Biochemist: The target is a ClpS core domain-containing adaptor protein from the Cyanobacteriota/Melainabacteria group: MSQEILEKTPDSAETKPYPNYRVLLLSDNHNTFEHIETCLTKHVPGMSRDKAHQLALKVRNDGVAVVWVGPKEVAEMYYELLKSEGLTVTIEPDI

The starting minibinder is: DIARQRRLARRILRRLRRFIRRYEAELAKAKEAEEEEEDDEEAEEEDEEDEAYFRRLRRTLSEFYRFEKHLKRWLDSIDAAEAA

In silico complex, binder last:
């Protein structure tokens, strides 16, 4: 009688039952710094201009930056929104 | 461009409101169940799994409200700019 509620109960005490997801911005050759910064400040709550600029630099320098982290369903909505702006984005679990 | 942005924002907002209603209903159901089981002294080992589930529910709902506020403000600014 160990597992009665499978979908609500985690199997491991060390594993987070509902991991956060990262929204990743990736480098591409089409988007300007200005466009990236405008989209991030417009759509990501709490995103300052300074932070958006630092993230754009990180994408140029490292090829990738994390622009938002949180519940999966919310991350998917930010992904859709940023992708619709022409940004190159993906999501992944934040393990 | 502006019309496309408005259509997108409205589409996302509609989907978001469906999620909000679902999560609010789940949270309300959990509150009612908690009140009904308070007089049962022997059934109390559901704590950690249920608490993790309800914490996720509350956190997710909080982020949904934050996202909704942002979308509504953005739509208002689009409407104001076109009316001018």
């Amino acid at each position: 009688m160990s597992q009665e509620i499978l979908e609500k109960t985690p199997d491991s005490a060390e594993t987070k039952p509902y991991p956060n997801y990262r929204v990743l911005l990736l480098s591409d050759n089409h988007n300007t710094f200005e466009h990236i910064e405008t989209c991030l400040t417009k759509h990501v709550p709490g995103m300052s201009r300074d932070k958006a600029h630092q993230l754009a630099l990180k994408v140029r320098n490292d090829g990738v930056a994390v622009v938002w982290v949180g519940p999966k369903e919310v991350a998917e909505m930010y992904y859709e929104l940023l992708k619709s702006e022409g940004l190159t984005v993906t999501i992944e679990p934040d393990i | 461009d502006i019309a496309r942005q408005r259509r997108l924002a409205r589409r996302i907002l509609r989907r978001l409101r469906r999620f909000i209603r679902r999560y609010e209903a789940e949270l309300a159901k959990a509150k009612e169940a908690e009140e009904e089981e308070e007089d049962d002294e022997e059934a109390e080992e559901e704590d950690e799994e249920d608490e993790a589930y309800f914490r996720r529910l509350r956190r997710t709902l909080s982020e949904f409200y934050r996202f909704e506020k942002h979308l509504k403000r953005w739509l208002d600014s689009i409407d104001a700019a076109e009316a001018a």

Structural biologist: All structures and binding outcomes here are computed rather than measured.

Biochemist: Glu63, in the binder's second helix, rests against the target's Trp68, Pro71 and Val74. How does Glu63Leu bind compared with the starting design?

Structural biologist: More weakly, by prediction, with no reliable pose. Leucine looks suited to those nonpolar neighbours, so glutamate's reach or charge may matter.

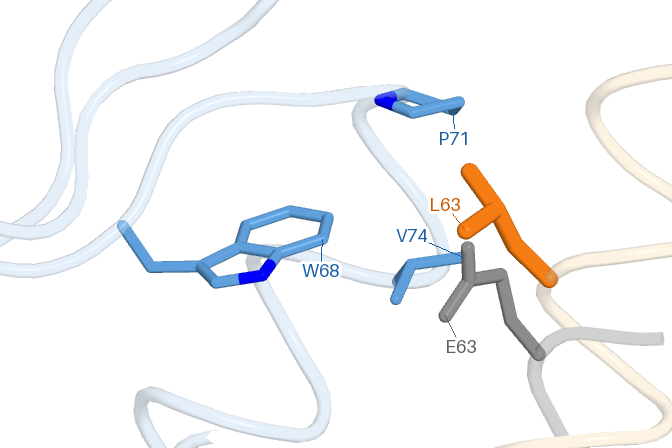
Glu63Leu beside the target's Trp68, Pro71 and Val74, with the old side chain gray, the new one orange and target residues blue. Each close-up shows one of several predicted models, with close polar atoms joined by dashes; some don't hold up in repeat predictions, and the text doesn't count them.

Biochemist: Is Glu63Asn, at the same spot, an improvement or a regression?

Structural biologist: A large predicted regression, again without a trustworthy pose. Both replacements are shorter and uncharged, so polarity alone seems insufficient.

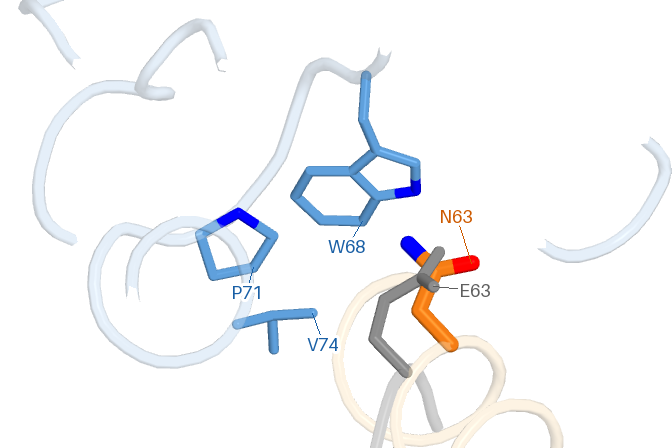
Glu63Asn near the target's Trp68, Pro71 and Val74.

Biochemist: The next step combines Arg15Ile, Glu49Tyr and Leu71Tyr. Arg15, in the binder's first helix, forms a salt bridge with target Glu80; binder Glu49 has no steady partner, and Leu71 grazes target Leu81. Do they strengthen binding?

Structural biologist: No, predicted binding gets much weaker and the pose is uncertain. Losing the salt bridge may contribute, but the swaps can't be separated.

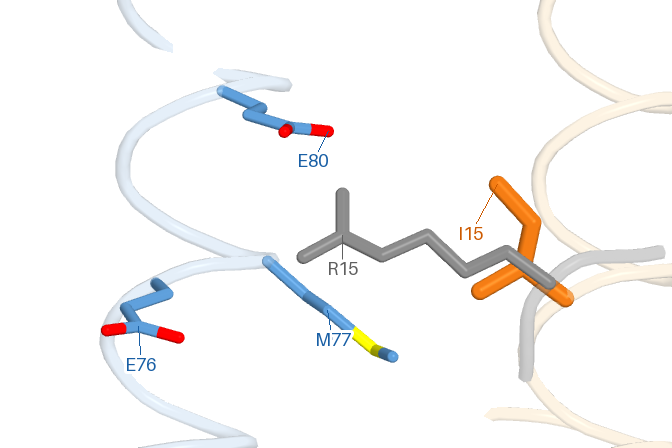
Arg15Ile, overlaid on the earlier pose, near the target's Glu76, Met77 and Glu80.

Biochemist: Binder Gln5 brushes the target's Lys42 and Glu85, Thr60 meets its Pro71, and Arg66 its Pro45. How does the variant with Gln5Tyr, Thr60Ile and Arg66Lys compare?

Structural biologist: It is expected to bind more weakly. With no dependable pose, I can't single out a cause.

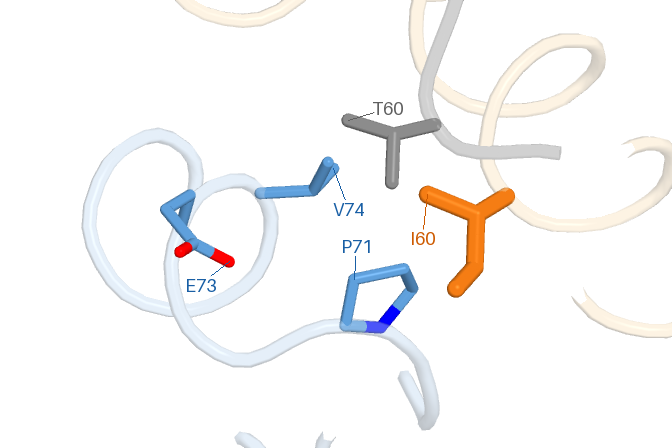
Thr60Ile near the target's Pro71, Glu73 and Val74.

Biochemist: Arg15Asn alone replaces the partner of target Glu80. Improvement or regression?

Structural biologist: A large computed regression, with no convincing pose. Short, neutral asparagine cannot make that salt bridge, suggesting arginine's length and charge matter.

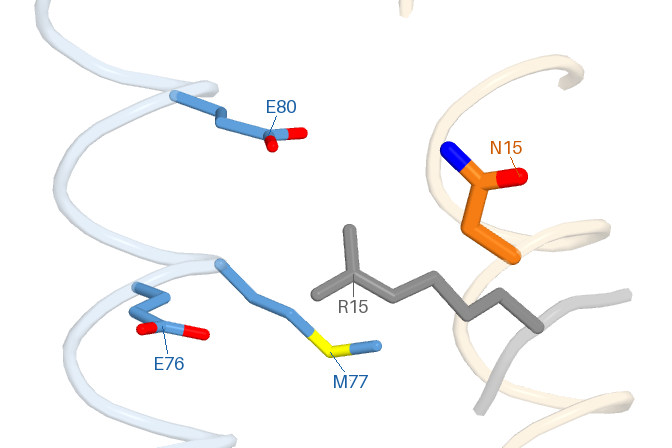
Arg15Asn near the target's Glu76, Met77 and Glu80.

Biochemist: Phe67, in the binder's second helix, lies against the target's Met77, Tyr78 and Leu81. Does Phe67Glu strengthen binding?

Structural biologist: No, modelled binding is far weaker, and no clear pose emerges. Burying a carboxylate in that hydrophobic patch is probably costly. The starting design remains the running best.

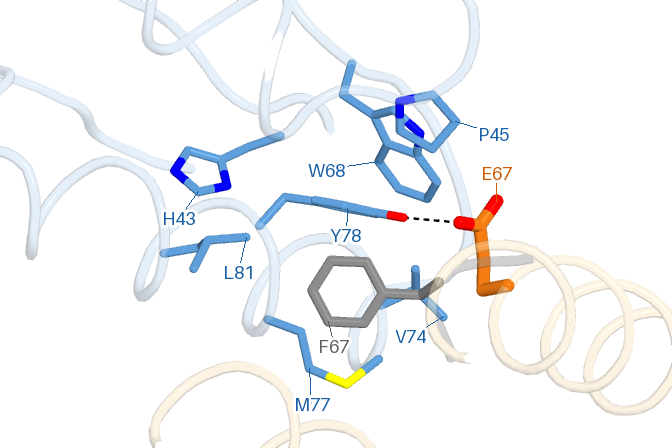
Phe67Glu with the target's Met77, Tyr78 and Leu81.

Biochemist: Ile12, in the binder's first helix, touches target Leu81. How does Ile12Leu compare?

Structural biologist: It is predicted to bind much more tightly and becomes the running best. Leu12 contacts target Met77 instead, and binder Arg11 gains a salt bridge to target Glu80, though binder Glu63 loses target Val74. Leucine branches farther from the backbone, which may suit both this surface and the helix.

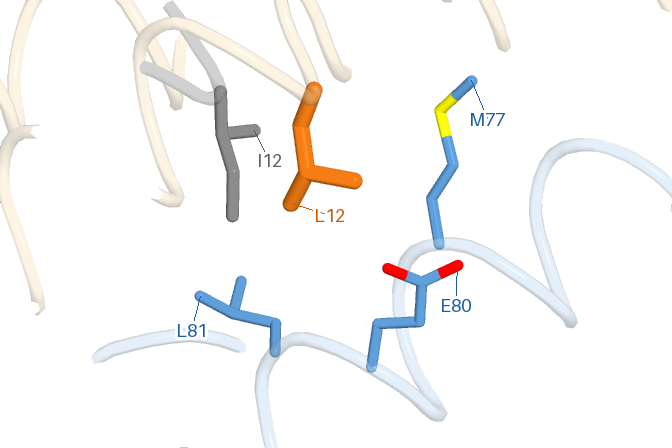
Ile12Leu among the target's Met77, Glu80 and Leu81.

Biochemist: Asp40, in a binder loop, has no steady target contact. Is Asp40Thr an improvement or a regression?

Structural biologist: Neither; it is predicted to perform on par and isn't kept. The pose shifts, but threonine finds no lasting partner either.

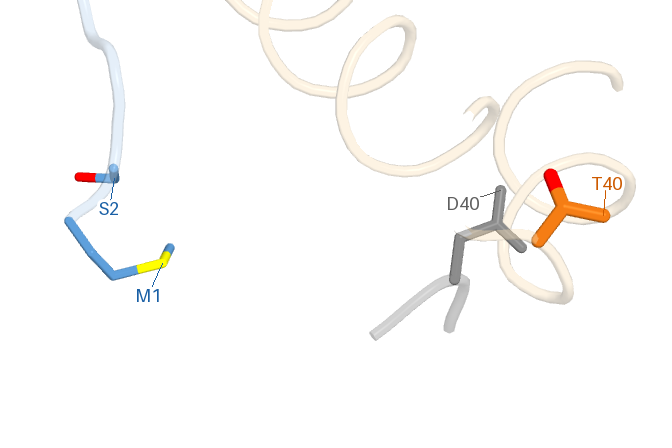
Asp40Thr with the target's Met1 and Ser2.

Biochemist: In the binder's first helix, Leu16 touches target Met77, Arg22 has no steady partner, and Glu26 touches target Pro10. Do Leu16His, Arg22Leu and Glu26Lys strengthen binding?

Structural biologist: No, computed binding falls sharply, leaving no reliable pose. Polar histidine may suit Met77 poorly, though that swap isn't isolated.

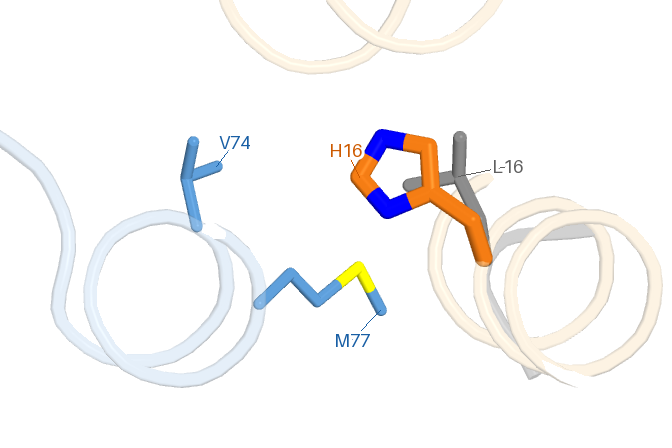
Leu16His, overlaid on the earlier pose, near the target's Val74 and Met77.

Biochemist: Arg56, in the binder's second helix, leans on Tyr18 in a target loop. How does Arg56Gly compare with the running best?

Structural biologist: It binds more tightly in the predictions and is carried forward. Glycine only grazes Tyr18, but binder Tyr23 and Leu57 now meet that ring, while binder Leu8 loses target Leu81. Removing the long side chain may let its neighbours close in.

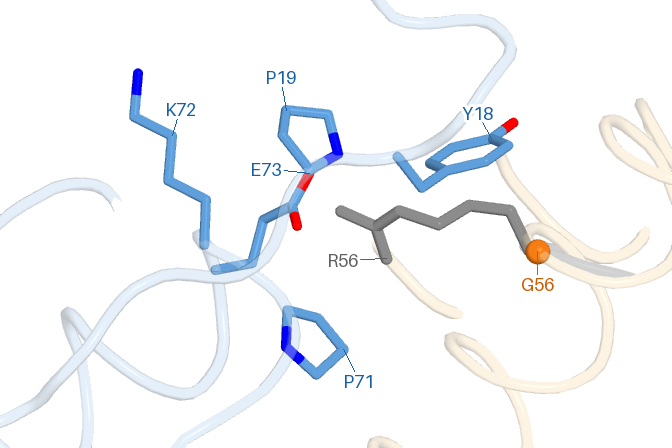
Arg56Gly near the target's Tyr18, Pro71 and Glu73.

Biochemist: Binder Leu57 now touches target Tyr18. Is Leu57Phe an improvement or a regression?

Structural biologist: A large predicted regression. Phenylalanine still meets Tyr18, but the pose shifts and binder Tyr23 loses that contact. The bigger side chain may crowd the site.

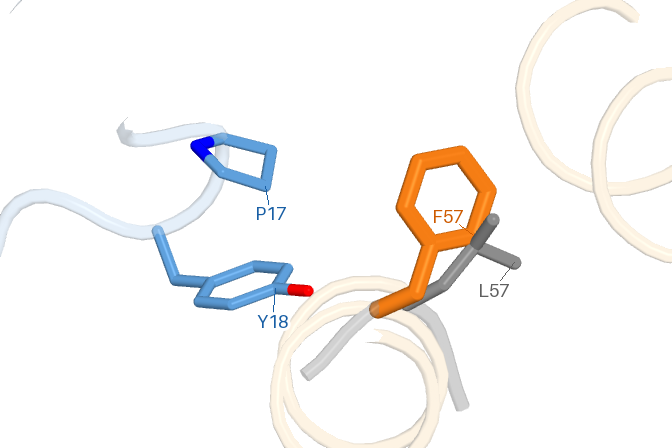
Leu57Phe by the target's Pro17 and Tyr18, with the old binder overlaid on the new pose.

Biochemist: Binder Phe67 currently covers the target's Val74, Met77, Tyr78 and Leu81. Does Phe67Met strengthen binding?

Structural biologist: No, expected binding stays about the same, so it isn't kept. Methionine retains all but Val74. Binder Glu63 picks up target Trp68 and Val74, binder Leu12 trades target Met77 for Glu80, and binder His70 loses packing against target His43. The patch apparently needs a hydrophobic side chain, though not necessarily a ring.

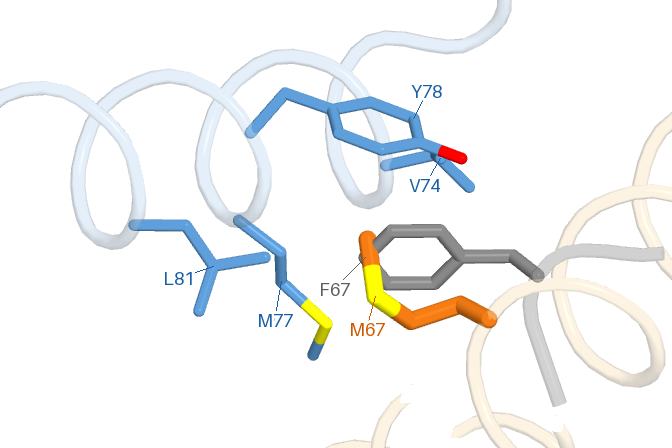
Phe67Met against the target's Val74, Met77, Tyr78 and Leu81.

Biochemist: Binder Arg15 touches target Met77 while bridging to Glu80; binder Ala52 has no steady partner, and Tyr53 lies on target Tyr18. How does the variant with Arg15Val, Ala52Lys and Tyr53Arg compare?

Structural biologist: It is modelled to bind more weakly, in a shifted pose. Valine keeps Met77 but loses the salt bridge, Lys52 finds no partner, and Arg53 only skims Tyr18. The lost bridge is a plausible cause, given Arg15Asn, but isn't isolated here.

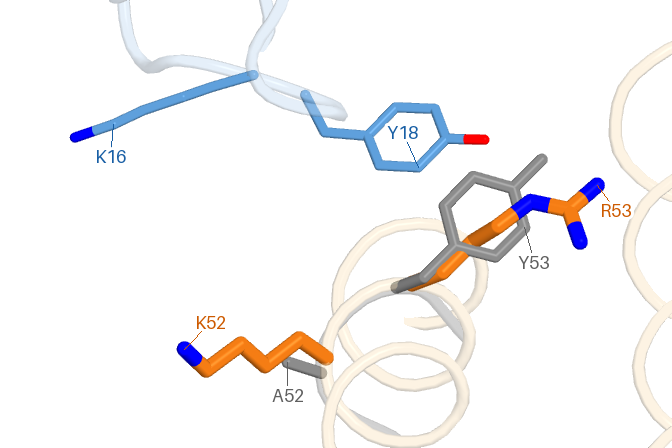
Tyr53Arg and Ala52Lys near the target's Lys16 and Tyr18.

Biochemist: His70, in the binder's second helix, sits against target His43 and hydrogen-bonds to it. Is His70Phe an improvement or a regression?

Structural biologist: A large regression, by prediction. Phenylalanine touches the target's His43 and Leu81 but cannot make the hydrogen bond, which seems worth more than extra nonpolar contact.

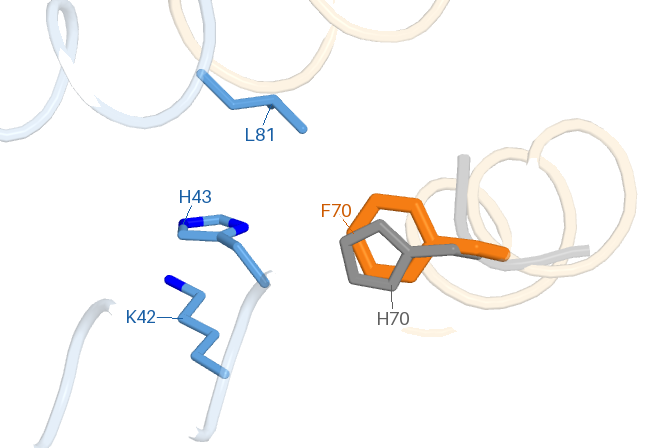
His70Phe near the target's Lys42, His43 and Leu81.

Biochemist: Binder Gln5 brushes target Glu85, Phe19 touches the target's Glu73 and Met77, and Phe67 covers the hydrophobic patch. Do Gln5Lys, Phe19Leu and Phe67Met together strengthen binding?

Structural biologist: Yes, predicted binding strengthens, making this the running best. Lys5 forms a salt bridge with Glu85, Leu19 keeps only Glu73, and Met67 again gives up Val74. Binder Leu12, Glu63 and Leu71 gain target Glu80, Val74 and Leu81 respectively, while binder Tyr23 leaves target Tyr18. Phe67Met alone was neutral, so the gain probably involves the other swaps, perhaps the new charge pair.

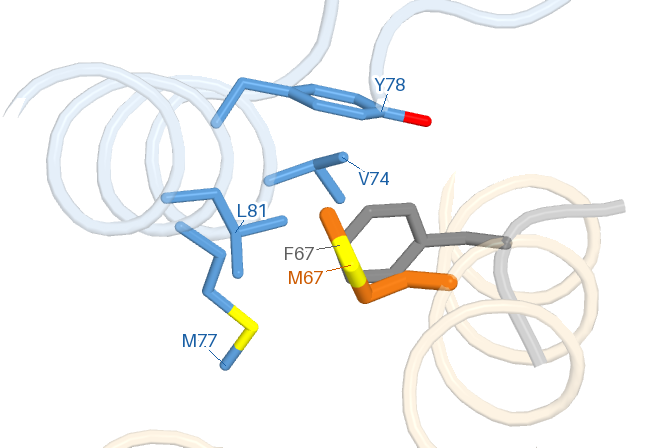
Phe67Met, within the combined step, against the target's Val74, Met77, Tyr78 and Leu81.

Biochemist: Binder Tyr53 touches the target's Glu14 and Tyr18. How does Tyr53Lys compare?

Structural biologist: It is expected to bind about as well and isn't kept. Lysine only grazes the target's Pro17 and Tyr18, but binder Tyr23 returns to Tyr18, possibly compensating.

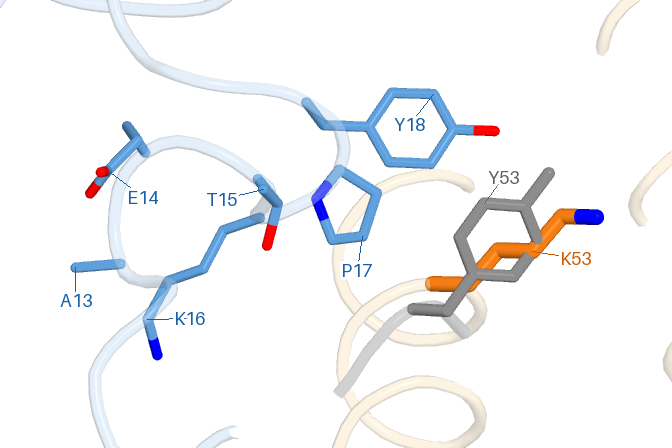
Tyr53Lys near the target's Glu14, Pro17 and Tyr18.

Biochemist: Glu46, in the binder's second helix, has no steady target contact. Is Glu46Leu an improvement or a regression?

Structural biologist: Neither; computed binding is on par, and the running best stands. Leucine also stays clear of the target, which likely explains it.

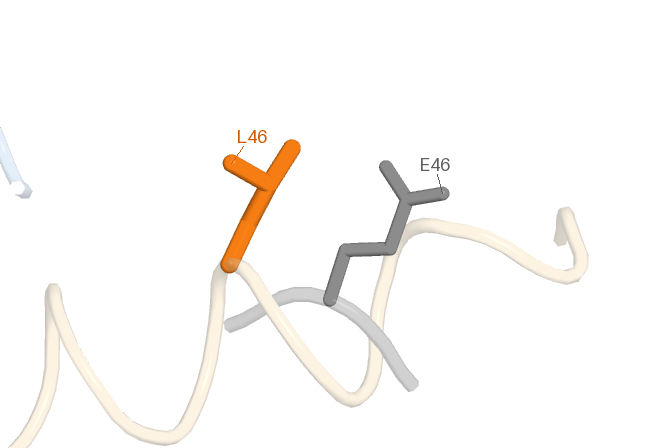
Glu46Leu, with no target residue close enough to draw.

Biochemist: Which design is best overall?

Structural biologist: The one carrying Gln5Lys, Ile12Leu, Phe19Leu, Arg56Gly and Phe67Met, predicted to bind far better than the start, with a confidently modelled interface: DIARKRRLARRLLRRLRRLIRRYEAELAKAKEAEEEEEDDEEAEEEDEEDEAYFRGLRRTLSEFYRMEKHLKRWLDSIDAAEAA

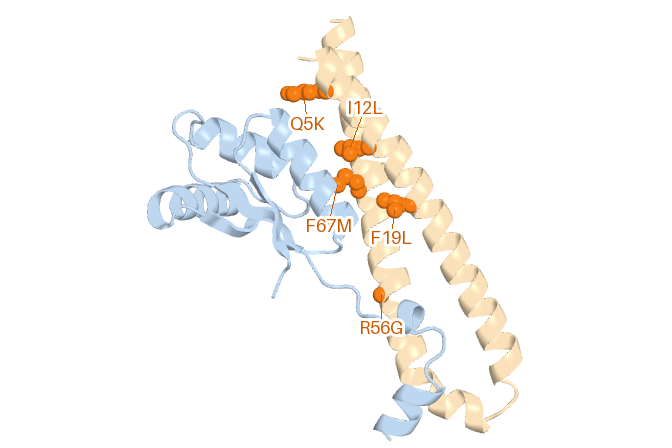
The final complex, with the target pale blue, the binder pale orange and side chains that differ from the start as orange spheres.

Biochemist: What does this target want from a binder?

Structural biologist: The predictions favor hydrophobic side chains over the target's Met77, Tyr78 and Leu81: leucine at binder position 12 and phenylalanine or methionine at 67, with Leu16 and Leu71 alongside. Around them, they favor positive charges facing acidic target residues. Binder Arg15 pairs with Glu80, or Glu76 in the final design, and Lys5 with Glu85, though that swap's own contribution is unresolved.

They also favor keeping binder His70 for its hydrogen bond to target His43, and binder Glu63 against the target's Trp68, Pro71 and Val74. Near target Tyr18, glycine at binder position 56 and leucine at 57 are preferred, while 53 tolerates lysine. Avoid a negative charge at binder position 67, phenylalanine at 57 or 70, and shorter, uncharged side chains at 15 or 63.